# A minibinder against a Ralstonia DUF4376 protein

The surface in question belongs to a DUF4376 domain-containing protein from an unclassified Ralstonia. Part of it is made of strands and loops rich in nonpolar side chains, and part is helical and more heavily charged. The binder is a helical minibinder of 90 residues.

Target sequence: MESIYMEMPLLGLLVNGVYARGDAVPNDRDNPVWREYLEFLKRGGEPLPFDPTMEWTDGRWVENRARKAERFATLKSAQIEKMRIACETALVAGFISSALGSARTYPSQDADQRNFLNAALGAEGQSPSWSTPLWSSDEEGWSLTDHTAAQVQQVNADWLAHRVAAQQKYADLIARINAATSIAEVQAIDW

Starting binder: MSKKEKKMKKRLEKLEEEFDNAYLFFFWIMDREPDEEYLKSILEEVLEVMEELMEEAREKFKDDPEGKRVIEEMERQYEEAREAYEERFG

Backbone model:
């Protein structure tokens, strides 16, 4: 037999009652419906988890399909936005390049990205003796170090690879979210 | 990701879940509790819970990009709930 009871959500530190046959029943020992619920629990009964898309109809809890669809669409949209933020965070978190002969971290905030583009344009057609300084870091900290034209192009290529990898991951994740058919599937998809 | 970062990510997710439950409950009960005085007291308590969750989120996660997203959504939902409360009981 399906439960006539559905949990109220935990609000702060207290359980405020239960939903019985669609009605809110307060946590009040003088309420006979609340006392019946307590006996149901003592017998090992389990209420349905809180689900605001449910309604009591014809002696049972049934889904309100419009509310379910709205909630599902909202959760998909929120999860996609979470992935967009994660992708953006990854893009600006810096990237690794060994252009100087060892692995170094290059900054990738918006201004840094513009600086790499400007450096790459400035490096076109330059002699082996040309150089321009770029910031990078290792275990010792940040330093401003000259890069040859070839080294600048390698840093730019490594930035492109970093961006493409992050953007491809984002595209793959949002495709999975859009294809998901349950709230649980949507919420299981993470960066 | 460090152990501290995983713990903080888990806490933010819990705050988001609890707030979402409070928001959904707020609008669910508004149409189902016939005793207007009892309803008012329930909704006031739900608003307080929402405020406490927002305060913790702002305190711990204001500089985190995902935290900013969560806080912005909480603020939008709280404003909606507050507006509905004032319309009903103002």
């Amino acid at each position: 037999m399906e439960s006539i009871y559905m949990e109220m959500p935990l609000l702060g530190l207290l359980v405020n009652g239960v939903y019985a046959r669609g009605d809110a029943v307060p946590n009040d020992r003088d309420n006979p419906v609340w006392r019946e619920y307590l006996e149901f629990l003592k017998r090992g009964g389990e209420p349905l988890p809180f689900d605001p898309t449910m309604e009591w109809t014809d002696g049972r809890w049934v889904e309100n399909r419009a509310r379910k669809a709205e909630r599902f669409a909202t959760l998909k949209s929120a999860q996609i936005e979470k992935m967009r933020i994660a992708c953006e965070t990854a893009l600006v978190a810096g990237f690794i390049s060994s252009a100087l002969g060892s692995a170094r971290t290059y900054p990738s905030q918006d201004a840094d990205q513009r600086n790499f583009l400007n450096a790459a344009l400035g490096a076109e057609g330059q002699s082996p003796s040309w150089s321009t300084p770029l910031w990078s870091s290792d275990e010792e900290g940040w330093s401003l170090t000259d890069h040859t034209a070839a080294q600048v192009q390698q840093v730019n290529a490594d930035w492109l690879a970093h961006r493409v990898a992050a953007q491809q991951k984002y595209a793959d994740l949002i495709a999975r979210i859009n294809a998901a058919t349950s709230i649980a599937e949507v919420q299981a998809i993470d960066w | 990701m460090s152990k501290k970062e995983k713990k903080m990510k888990k806490r933010l997710e819990k705050l988001e879940e609890e707030f979402d439950n409070a928001y959904l409950f707020f609008f669910w009960i508004m149409d189902r509790e016939p005793d207007e005085e009892y309803l008012k007291s329930i909704l006031e308590e739900v608003l307080e819970v929402m405020e406490e969750l927002m305060e913790e989120a702002r305190e711990k996660f204001k500089d985190d990009p995902e935290g900013k997203r969560v806080i912005e959504e909480m603020e939008r939902q709280y404003e909606e709930a507050r507006e509905a409360y004032e319309e009903r009981f103002g």

Every structure and outcome here is a model's prediction, not an experimental result. Each variant is built on the best design so far, the baseline, and compared with it. The starting binder has no reliable placement on the target, so at first there are no contacts to read.

## Binder helix 1

The first variant combines D20Q and N21D, moving a negative charge one position along helix 1. Owing to these changes, the complex is predicted to weaken. The binder still has no settled pose, so I cannot say which change is responsible, and neither is kept.

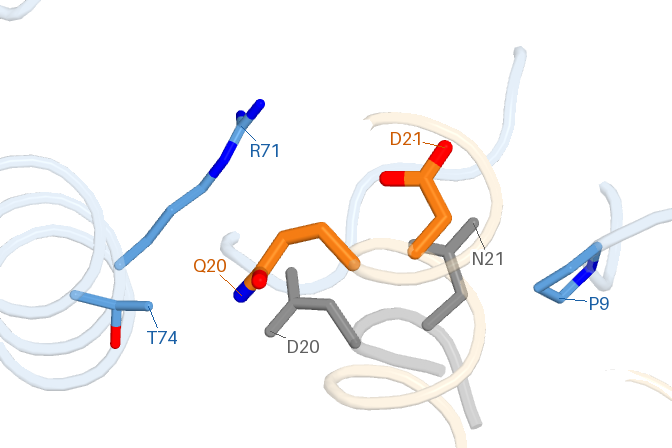
Binder changes D20Q and N21D, with old side chains in gray, new ones in orange, and target P9, R71 and T74 in blue. In every panel, a dashed line is a polar contact in that particular model; the discussion ignores those that don't recur across predictions.

F25Y adds a hydroxyl to an aromatic ring further along the same helix. The way I see it, this is a predicted loss for binding. With neither design placed reliably, no contact explains it, and F25 stays.

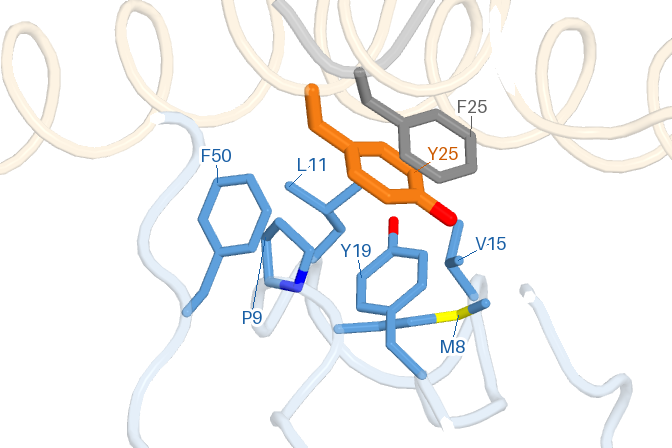
Binder change F25Y with target M8, P9, L11, V15, Y19 and F50.

Next comes E18Y, which trades an acid on helix 1 for an aromatic ring. The resulting design is predicted to bind more tightly than the baseline. It now takes a definite pose, with Y18 resting against target loop residues P9 and L10. A ring probably covers proline and leucine better than a carboxylate, which is costly to take out of water. E18Y is carried forward.

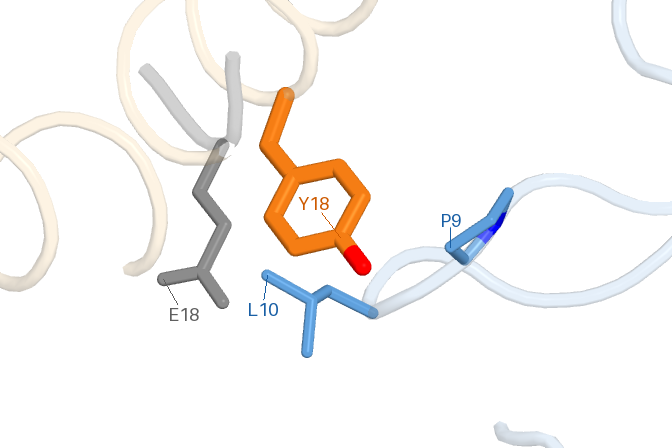
Binder change E18Y with target P9 and L10.

## Helix 3 and contacts from the other helices

E66L alters a helix 3 glutamate that lies against target K82. Predicted binding after this change is improved. The leucine keeps that contact and also reaches target I85, so a nonpolar side chain seems to suit the isoleucine and the hydrocarbon stem of the lysine. Elsewhere, binder E16 and R69 gain salt bridges to target K82 and E81 respectively, and binder E45 meets target R21. E66L joins the baseline.

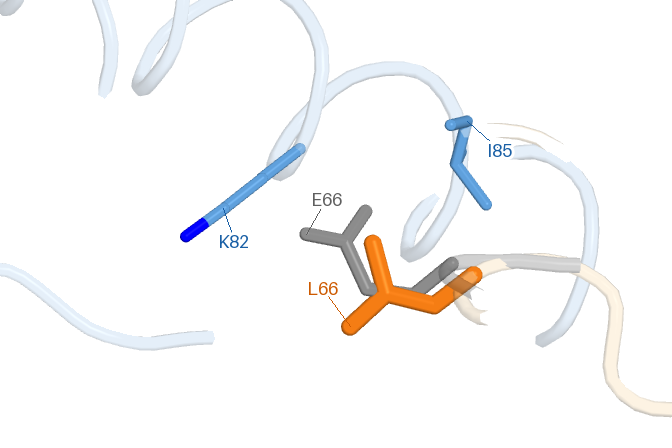
Binder change E66L with target K82 and I85.

R32H and P65E come together. Binder R32 sits near the like charge of target R67, while binder P65 only grazes target I85 and T89. In the model, the pair renders the binder far less sticky, and its pose becomes uncertain. The arginine may be useful despite the apparent repulsion, or the proline may help shape helix 3; this variant cannot separate the two. Both changes are dropped.

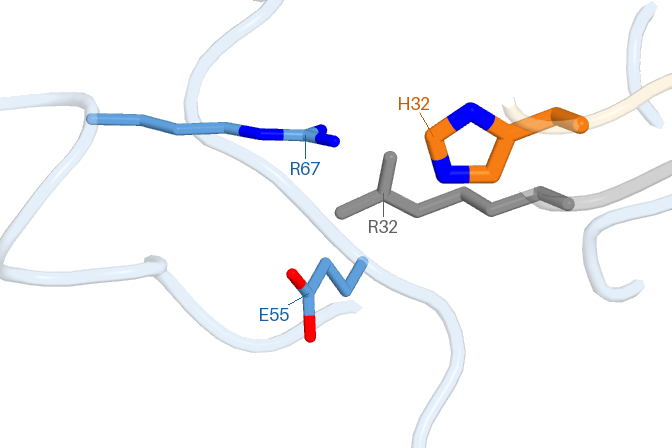
Binder change R32H with target E55 and R67.

L53G removes a helix 2 side chain that touches target L10. Owing to this change, the modelled complex weakens. Glycine makes no lasting contact and the binder shifts: its Y18 moves from target P9 toward L11 and G12, its N21 leaves target F50, and its W28 leaves target L14. Lost packing and a floppier helix are both plausible causes. L53 is retained.

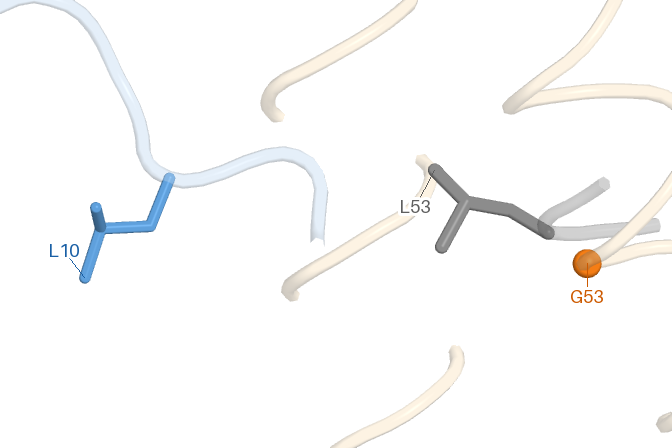
Binder change L53G with target L10.

R32L with L66F removes the charge near target R67 and enlarges the residue lying on target K82 and I85. As I read the prediction, this is a large loss for binding. No dependable pose remains, and the baseline stands. Both replacements of binder R32 have now fared badly, which suggests the arginine matters, but each has a companion change, and the phenylalanine could simply be too bulky.

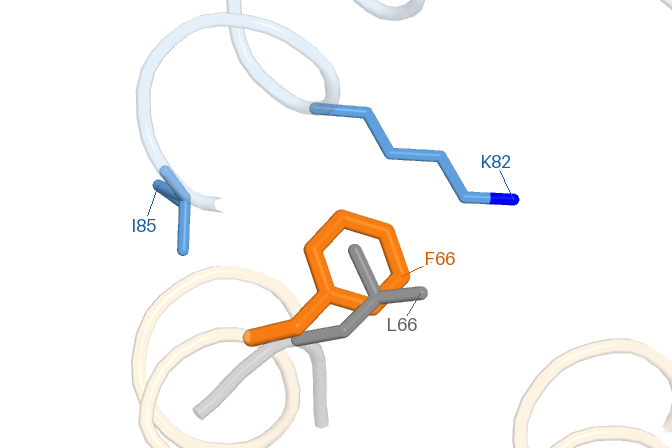
Binder change L66F with target K82 and I85.

## The middle of helix 1

N21F puts a ring where the binder's asparagine meets target F50. The result is expected to bind about as tightly as the baseline. The phenylalanine touches the same F50 and finds no new partner, so extra nonpolar surface apparently buys little here. It is not adopted.

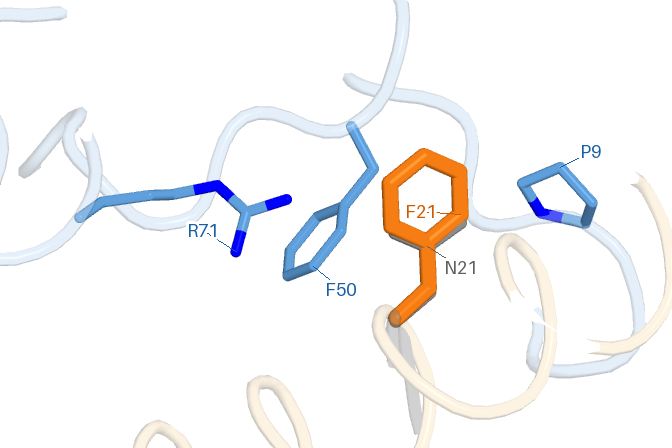
Binder change N21F with target P9, F50 and R71.

F25L shrinks the binder side chain nestled among target M8, L11, Y19 and F50. Computed binding after this change is sharply reduced. Leucine keeps target Y19 and F50 and picks up P9, but lets go of M8 and L11. The pose shifts too, pulling binder Y18 off target P9 and L10. I infer that this pocket needs the size and flat shape of phenylalanine, which stays.

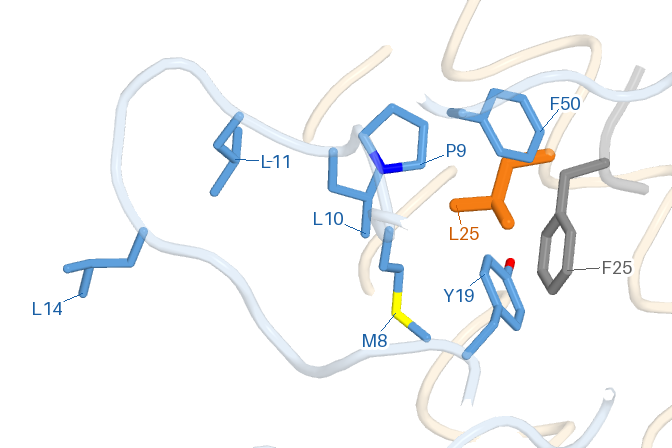
Binder change F25L with target residues including M8, P9, L11, Y19 and F50.

A22P and F25M change that same pocket residue along with the binder alanine that contacts target L11. Together they render the binder much less sticky in the prediction, with no trustworthy placement. Proline probably disturbs the helix, since it lacks a backbone hydrogen to donate, and flexible methionine may be a poor substitute for a ring. Either could be enough, and neither is kept.

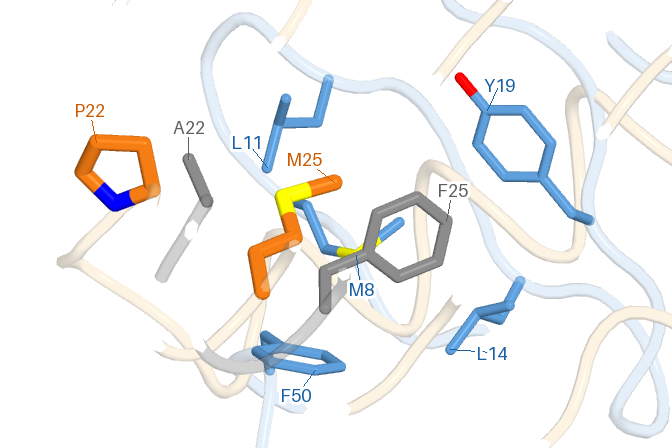
Binder changes A22P and F25M, laid onto the earlier design's pose, with target M8, L11, L14, Y19 and F50.

F25Y returns, now on a baseline where the ring has a defined seat among target M8, L11, Y19 and F50. Owing to the added hydroxyl, the complex is predicted to weaken greatly, and the binder can no longer be placed with confidence. The pocket may have neither room nor a hydrogen-bond partner for the polar tip, which would also fit the earlier F25Y result. The baseline keeps F25.

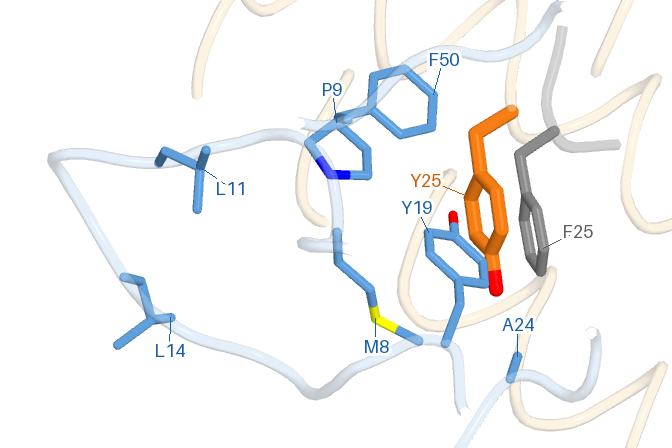
Binder change F25Y with target residues including M8, L11, L14, Y19 and F50.

D20M replaces the binder aspartate that forms a salt bridge with target R71. To my eye, the model shows a large loss for binding. Methionine finds no stable partner, and binder E45 also loses its packing against target R21. The charge pair is probably important, consistent with the earlier decline when D20Q came alongside N21D. D20 remains.

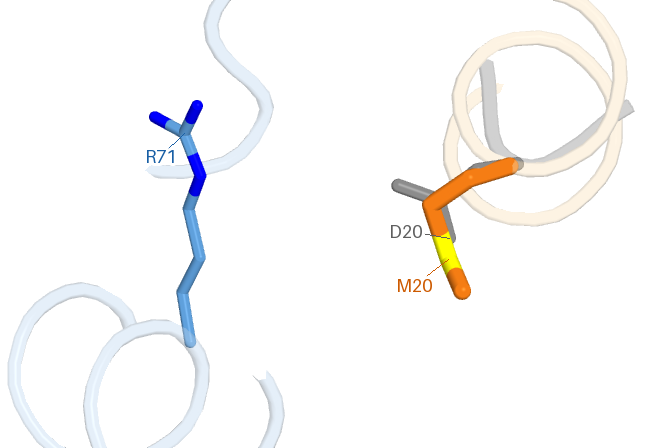
Binder change D20M with target R71.

## Position 69 and sites on helices 1 and 2

The next variant combines N21D and R69Y. Binder N21 touches target F50, while binder R69 pairs with target E81 and leans on I85. The resulting design is predicted to bind far more tightly than the baseline. D21 still touches target F50, and Y69 gives up the salt bridge to lie across target E81, K82 and I85. I suspect the ring's broad packing on that helix helps, but the new charge at 21 may contribute too, and neither change is tested alone. Both enter the baseline.

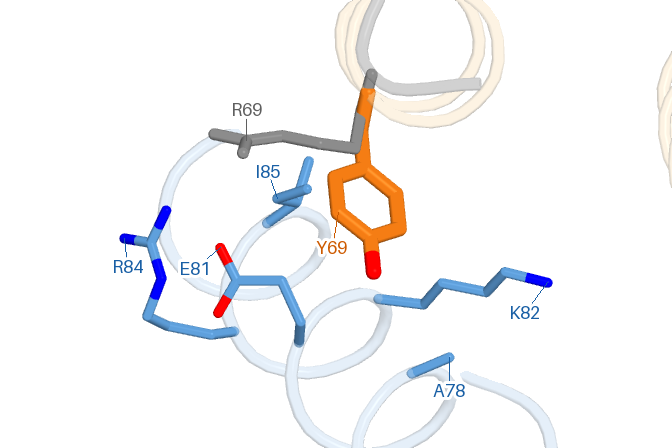
Binder change R69Y with target A78, E81, K82, R84 and I85.

K4E reverses a charge near the binder's N-terminus, at a position with no persistent target contact. Predicted binding afterward is essentially unchanged. The glutamate makes no steady contact either, presumably because it lies too far from the interface, and it is not carried forward.

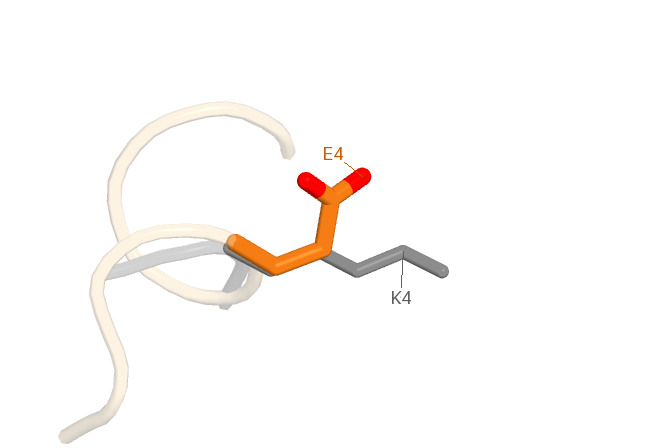
Binder change K4E, with no target residue near enough to be drawn.

A22D with Y69W puts a charge where the binder brushes target L11 and enlarges the ring on target E81, K82 and I85. The pair renders the modelled binder far less sticky. W69 keeps those partners and adds target A78, while D22 only skims target P9, L10 and L11. The pose moves, and binder Y18, F25 and W28 lose target P9, L11 and L14 respectively. A carboxylate beside that nonpolar stretch is my first suspect, though the bulkier tryptophan could also displace the binder. Both changes are discarded.

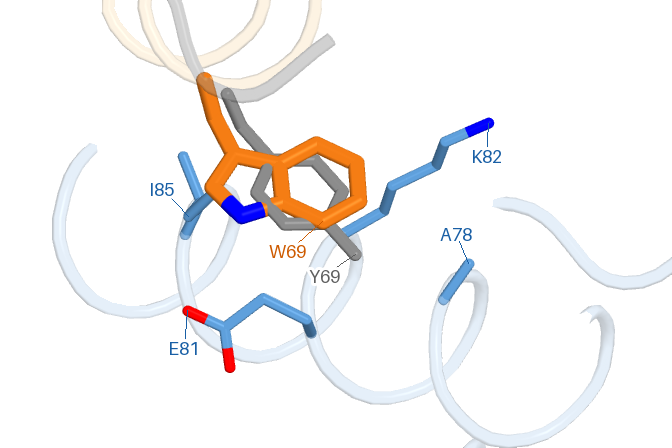
Binder change Y69W with target A78, E81, K82 and I85.

D31E and E45M alter two binder acids: D31 has no regular partner on the target, while E45 lies against target R21 and forms a salt bridge with it. With these changes, the complex is predicted to hold about as well as before. E31 stays unengaged, and M45 trades target R21 for glancing contacts with L11 and Y19. That salt bridge may be worth little, or the changes may offset its loss. The baseline is unaltered.

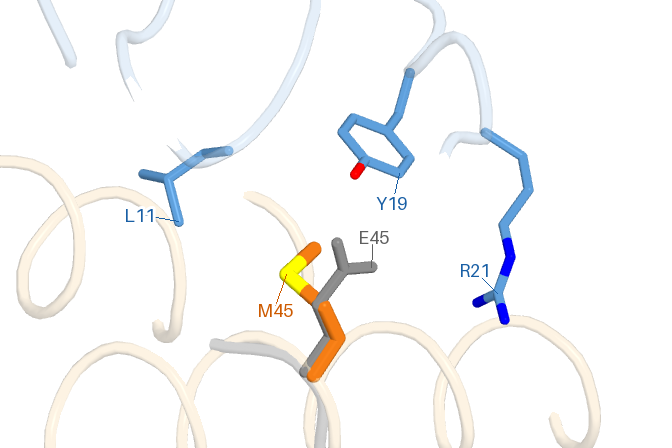
Binder change E45M with target L11, Y19 and R21.

## The interface as a whole

The best design carries E18Y, N21D, E66L and R69Y. It has a confidently modelled interface and is predicted to bind far better than the starting binder.

Final binder: MSKKEKKMKKRLEKLEEYFDDAYLFFFWIMDREPDEEYLKSILEEVLEVMEELMEEAREKFKDDPLGKYVIEEMERQYEEAREAYEERFG

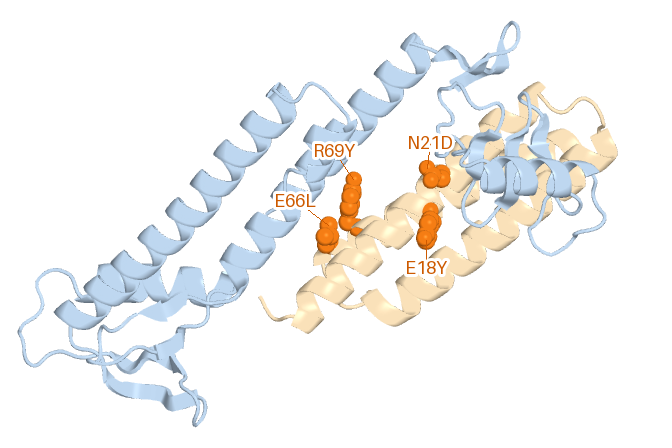
The whole final complex, with the target in pale blue, the binder in pale orange, and side chains that differ from the start as orange spheres.

The predictions favor a binder that covers the target's nonpolar strands and loops with aromatic rings from helix 1. The clearest preferences are tyrosine at 18, against target P9 and L10, and phenylalanine at 25, among target M8, L11, Y19 and F50. Binder W28, never varied, extends this face to target L14 and P52 and hydrogen-bonds to the backbone of target M54. On helix 3, the predictions favor leucine at 66 and, in company with D21, tyrosine at 69, both packing on the target helix around K82.

Among the binder's charges, aspartate at 20 opposite target R71 has the best support. Binder R32, which pairs with target E55 in the final model, also looks worth keeping, though that evidence comes only from double changes. Binder positions 4, 31 and 45 appear tolerant of the substitutions tried, and 21 accepts phenylalanine without predicted gain.

The predictions argue against leucine or tyrosine at binder position 25, removing the acid at 20, and glycine at 53. Less certainly, they favor leaving a small alanine at 22, beside target L11, over introducing a proline or a negative charge.